Interviewer: The target is a bacterial glyoxalase/fosfomycin resistance/dioxygenase domain-containing protein.

Target sequence: MELGQFSVSLTVKDIAKSKAFYETLGFNAHPECGSIADKWLILQKDTTVIGLFEGMFESNILTFNPTDVRAIEKHLQDNGIAIDSPTKGDAGPTHCVLKDPDGNSIMFDQF

Starting antibody Fv: VH: QVQLVQSGAEVKKPGSSVKVSCKASGYSSVFYQDSWVRQAPGQGLEYLGYITNINGIANYNEKFKGRVTITADKSTSTAYMELSSLRSEDTAVYYCARIELNLTHGTNKYVWGQGTMVTVSS VL: DVVMTQSPLSLPVTLGQPASISCRSSQSLLDSNGNNFLNWFQQRPGQSPRRLIYKASNRDSGVPDRFSGSGSGTDFTLKISRVEAEDVGVYYCMQSYSGRSTFGQGTKLEIK

Co-folded model of the target and the binder:
């Protein structure tokens, strides 16, 4: 079962300050994905991807891009794991959101 | 996949306004931007601006900032572009284009509407 | 704004022959991760634009492999290895490096 590529989506209080912080670590903003003015943006360094979101999410999110989110959802449900926001429809792009045992949010987004 | 269907052609007098709609159907990504581009007859493409779906923040090409307004209605899955104080040089085909965004890679997909002809004449 | 300059503006070509279109930007489109944020669009007569190439060299979905993009920084090229009748139209480069995307003037490809 392939979970896909990973990023973390961080809730931030001041996106400009957070952007500057990660830039000191060698991250660069993705020019096609958000901006300070948009109150969200994506940072990348090598294979590491971090999203910054000001005022959009209640908690940080571990995000995966699988090729088959419905199979992942079914597997989780078959193992007794609750899904907070389920997939929609029978086919095509969709996503689901759940929490791990410690309350950390996980999103599987099939693009 | 998402499909974009725009409102029909319009004939307008100078000094009036036009509001073009762009209705989306089908699945779209969690994050996207709806952008607007125009093309005068026999001319190239000209960018007007965009709106980000999740927070409703619009950004405009400075050339049009005082005359263009871009909005969206999530309940109807429809984006709008309104251009005021129309002049004859605003005669063009107006396109909406959706840029669907991938949160893990920043890759994107473009989907275009069919275009809306706006003719400004006396 | 970033100025995008295409050449030639008119490109008559014989069927089956190669075609090449140049695009120059007024500033570098290369980021520190090695990505060039330059796109190529095709607009066939009477149709909406269609993206052919993103990030300078990546073909979009469903784009035939006779289309290729190359270049880096400020200088970019779209090539068609063997022009077909359906390739008639106008080709635009577009930078997506800044938040306000800008297009080149367009190159009209015609079969002579």

Designer: Every structure and binding outcome here is a model's prediction, and none is measured.

Interviewer: Numbering each chain sequentially, with HC and LC marking the antibody's heavy and light chains, the first candidate changes HC asparagine 102 to phenylalanine and HC histidine 105 to threonine. What happens?

Designer: The pair is expected to reduce affinity greatly. Originally, HC Asn102 rests against target Phe111, and HC His105 hydrogen-bonds to target Gln5. The candidate cannot be placed reliably, so its contacts offer no explanation.

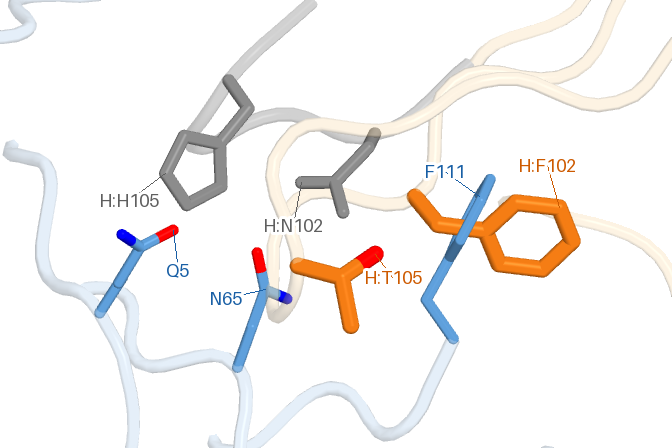
HC asparagine 102 to phenylalanine and histidine 105 to threonine, overlaid on the earlier pose, with old side chains gray, new ones orange, and target Gln5, Asn65 and Phe111 blue. Dashes in these pictures mark polar contacts in a single prediction; the text follows the consensus of the predictions, so the two can differ.

Interviewer: What about HC asparagine 108 to aspartate?

Designer: It is inferior by the score. The hydrogen bond to target Glu32 disappears, plausibly because aspartate cannot donate one and repels the acid. HC contacts with target Phe111 are also lost.

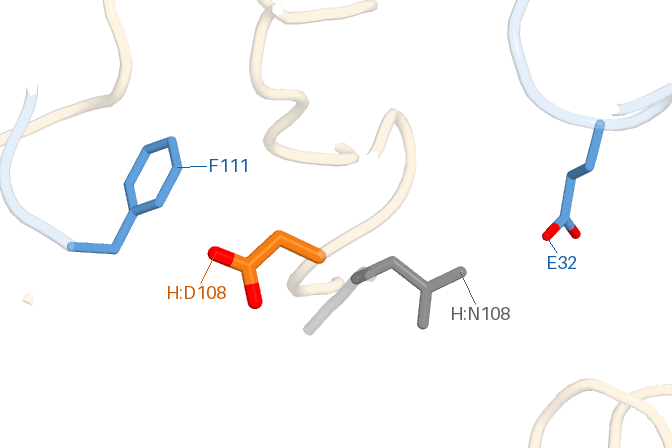
HC asparagine 108 to aspartate, with target Glu32 and Phe111.

Interviewer: And HC glycine 106 to threonine with LC lysine 55 to glutamine?

Designer: Together they are expected to reduce affinity. HC Gly106 grazes target Glu32 and Cys33, whereas threonine grazes target His30. LC Gln55 brushes target Glu32, where lysine has no consistent partner. The pose also shifts, obscuring the cause.

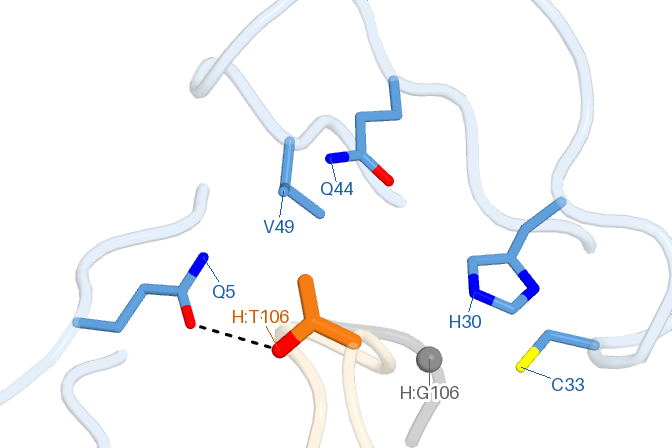
HC glycine 106 to threonine, with target His30, Cys33 and Gln44.

Interviewer: How does HC valine 30 to leucine fare?

Designer: It is about level by the score. Leucine keeps valine's contact with target His95 and reaches target Met107, while HC Tyr27 trades target Pro93 and Thr94 for Gly89. These changes may cancel, and valine stays.

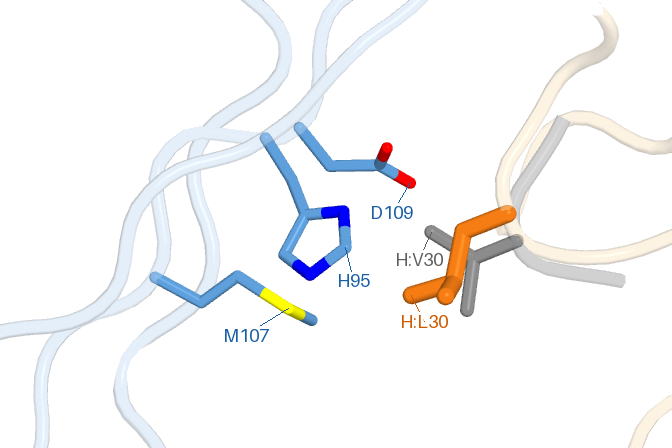
HC valine 30 to leucine, with target His95 and Met107.

Interviewer: HC phenylalanine 31 to tyrosine?

Designer: That is far inferior by the score. HC Phe31 nestles against target Phe53 and Phe57, but the tyrosine version has no dependable pose. Burying a hydroxyl in this aromatic patch may be costly.

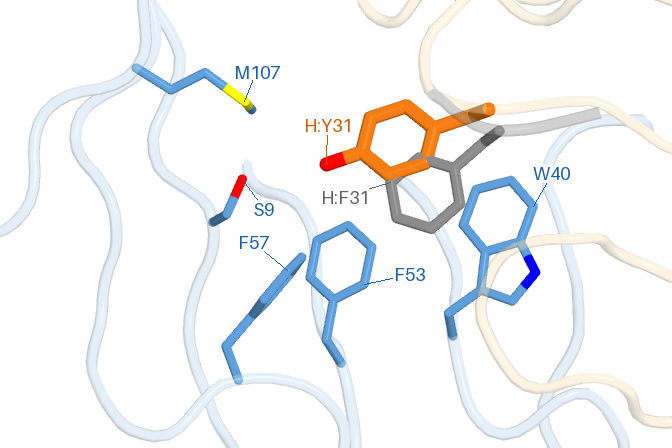
HC phenylalanine 31 to tyrosine, with target Trp40, Phe53 and Phe57.

Interviewer: What does HC asparagine 59 to tyrosine do?

Designer: It is expected to reduce affinity sharply. HC Asn59 hydrogen-bonds to target Asp38. A bulky ring may not fit there, though the new complex is too uncertain to tell.

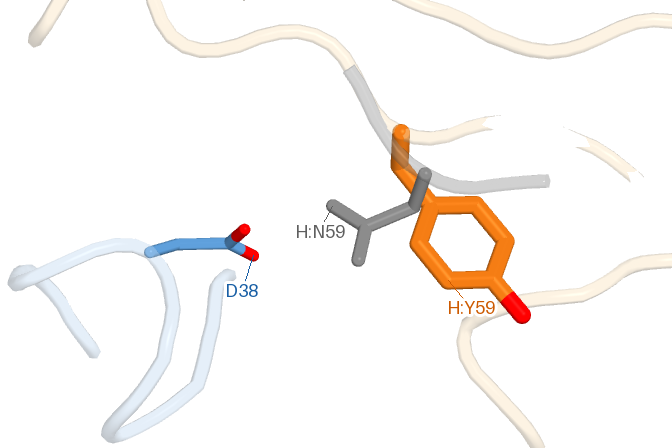
HC asparagine 59 to tyrosine, with target Asp38.

Interviewer: And LC aspartate 31 to tryptophan?

Designer: This mutation is expected to enhance affinity, and it enters the working design. Aspartate scarcely reaches target Pro31. Tryptophan lies along the target loop from Asn28 to Pro31 and hydrogen-bonds to its backbone at Ala29. The broad ring, with its NH donor, probably suits this underused surface.

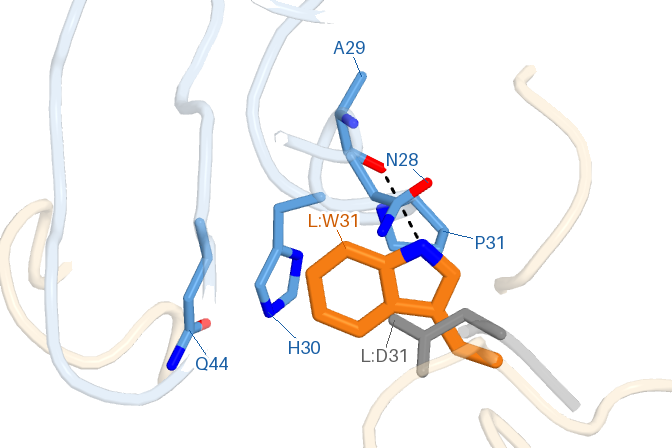
LC aspartate 31 to tryptophan, with target Asn28, Ala29, His30 and Pro31.

Interviewer: What about HC leucine 101 to isoleucine plus HC leucine 103 to isoleucine?

Designer: The candidate is superior by the score, so both carry forward. HC 101 still touches target Trp40, HC 103 narrows from target Trp40, Ile42 and Phe53 to Ile42 alone, and LC Trp31 gains target Gln44. Branching nearer the backbone might steady the loop, but the contacts don't clearly explain the gain.

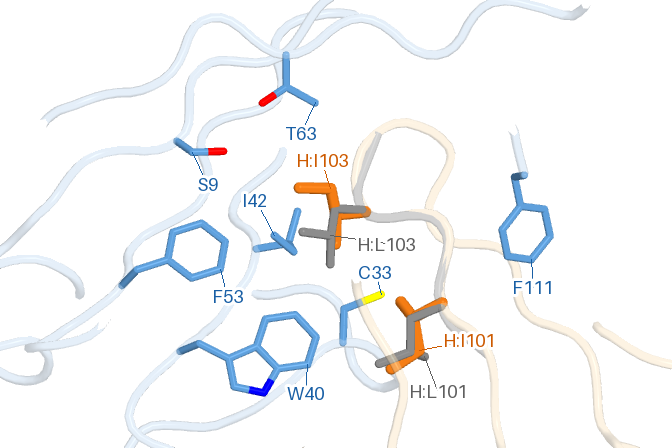
HC leucines 101 and 103 to isoleucine, with target Trp40, Ile42 and Phe53.

Interviewer: HC phenylalanine 31 to asparagine, with HC threonine 104 to glutamine?

Designer: They are expected to reduce affinity. HC 31 leaves target Phe53 and Phe57 for Trp40. HC 104 gains target Phe111 but loses target Phe6 and the hydrogen bond to target Ser7. Either lost aromatic packing or a poorer polar fit could be responsible.

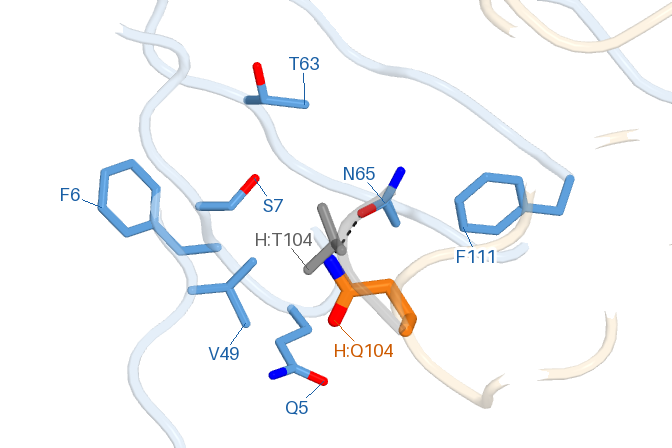
HC threonine 104 to glutamine, with target Phe6, Ser7, Asn65 and Phe111.

Interviewer: How about HC asparagine 102 to serine and HC asparagine 108 to threonine?

Designer: Predicted affinity is essentially unchanged, and neither is kept. HC Ser102 retains target Phe111 and adds a hydrogen bond to target Asn65, while HC Thr108 gives up the bond to target Glu32. Gain and loss may balance.

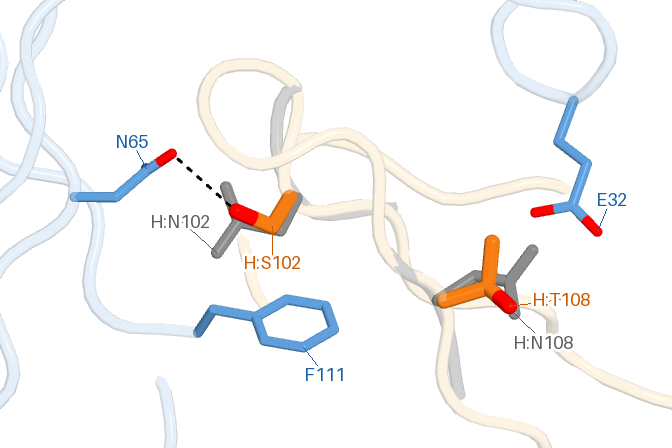
HC asparagine 102 to serine and asparagine 108 to threonine, with target Glu32, Asn65 and Phe111.

Interviewer: What comes of LC asparagine 39 to histidine?

Designer: By the score, it is inferior. Histidine hydrogen-bonds to target Glu32, which asparagine only skims. However, HC Phe31 loses target Phe57, and HC Thr104 loses its bond to target Ser7. A local gain apparently disturbs the fit elsewhere.

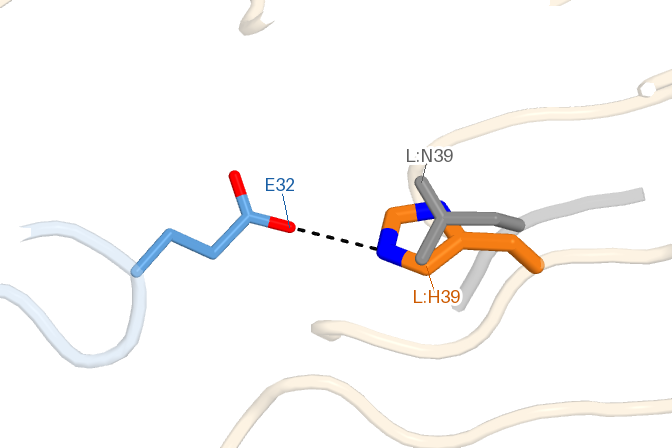
LC asparagine 39 to histidine, with target Glu32.

Interviewer: And HC tyrosine 50 to leucine with HC asparagine 55 to tyrosine?

Designer: This pair is expected to reduce affinity greatly. Both original residues hydrogen-bond to target Asp38, HC Asn55 to its backbone. HC Leu50 makes no lasting contact, while HC Tyr55 spreads over target Asp38 to Trp40 and Glu54 to Met56, finding other backbone bonds. That wider coverage seemingly cannot replace the original anchoring.

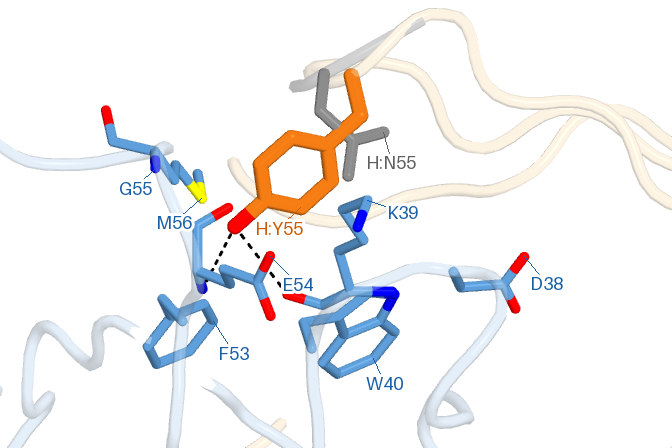
HC asparagine 55 to tyrosine, with target Asp38, Lys39, Glu54 and Met56.

Interviewer: HC serine 29 to methionine, plus LC tyrosine 97 to phenylalanine?

Designer: That candidate is inferior by the score. The positions keep their respective partners, target Phe111 and Pro31. HC Glu100 loses target Phe111, but the contacts otherwise explain little.

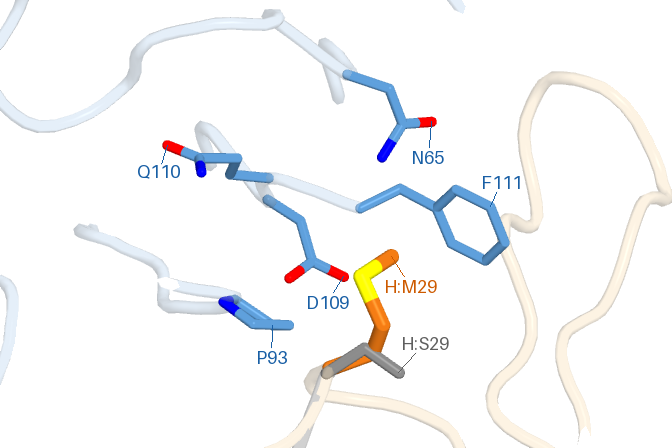
HC serine 29 to methionine, with target Pro93 and Phe111.

Interviewer: What about HC asparagine 102 to leucine and HC asparagine 108 to proline?

Designer: The score rates it far inferior. HC Leu102 keeps target Phe111 and adds target Asn65, but HC Pro108 meets target Glu32 without hydrogen bonding. The loop's bonds to target Ser7 and His30 vanish too. Since the earlier candidate with HC Thr108 stays level without bonding to target Glu32, loop distortion seems a likelier cause than that bond alone.

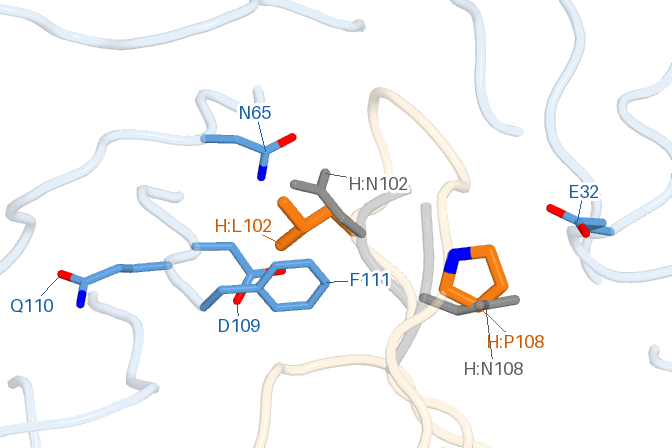
HC asparagine 102 to leucine and asparagine 108 to proline, with target Glu32, Asn65 and Phe111.

Interviewer: And HC histidine 105 to arginine with HC glycine 106 to leucine?

Designer: They are expected to enhance affinity, and both join the working design. HC Arg105 stays against target Gln5 but swaps histidine's hydrogen bond there for one to the backbone of target Asn65. HC Leu106 gives up glycine's backbone bond to target His30 and settles against target His30, Ile42, Gln44 and Val49. Filling that partly hydrophobic patch may help, though neither mutation can be credited alone.

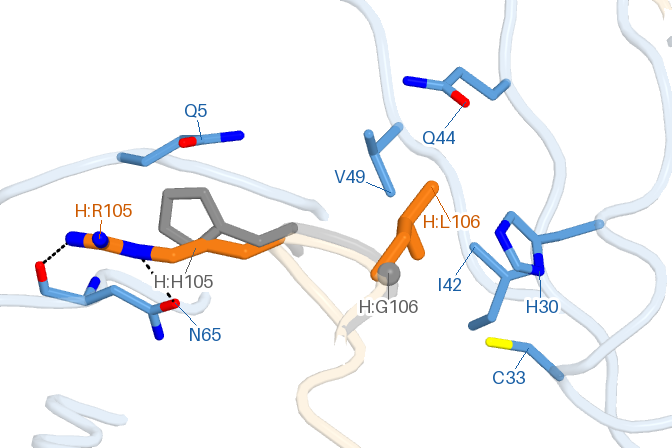
HC histidine 105 to arginine and glycine 106 to leucine, with target Gln5, His30, Ile42, Val49 and Asn65.

Interviewer: Which design is best overall?

Designer: The one carrying LC Trp31 and HC Ile101, Ile103, Arg105 and Leu106. It is far superior to the start by the score, and its interface is predicted with confidence.

Its sequence: VH: QVQLVQSGAEVKKPGSSVKVSCKASGYSSVFYQDSWVRQAPGQGLEYLGYITNINGIANYNEKFKGRVTITADKSTSTAYMELSSLRSEDTAVYYCARIEINITRLTNKYVWGQGTMVTVSS VL: DVVMTQSPLSLPVTLGQPASISCRSSQSLLWSNGNNFLNWFQQRPGQSPRRLIYKASNRDSGVPDRFSGSGSGTDFTLKISRVEAEDVGVYYCMQSYSGRSTFGQGTKLEIK

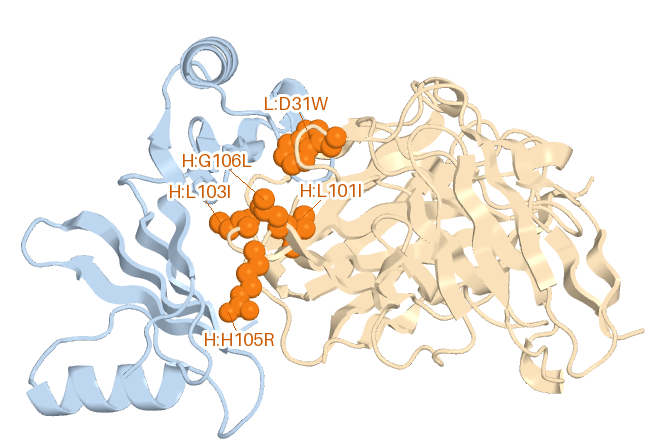
The final complex, with the target pale blue, the binder pale orange and side chains differing from the start as orange spheres.

Interviewer: What does this target want from a binder?

Designer: The predictions favor tryptophan at LC 31, covering the target loop from Asn28 to Pro31. They also favor, as pairs, isoleucines at HC 101 and 103 against target Trp40 and Ile42, and a long hydrogen-bond donor at HC 105 beside an aliphatic side chain at HC 106, reaching target Asn65 and Val49 respectively.

They favor keeping a nonpolar ring at HC 31 against target Phe53 and Phe57, along with the hydrogen-bonding residues HC Tyr50 and Asn55 at target Asp38, HC Thr104 at target Ser7, and HC Asn108 at target Glu32.

They disfavor tyrosine at HC 31 or 59, histidine at LC 39, and an acid at HC 108. Bulky hydrophobic residues at HC 102 and proline at HC 108 look risky too, although each appears only alongside another mutation. Extra contacts seem a poor trade when they cost the bonds to target Asp38 or Ser7.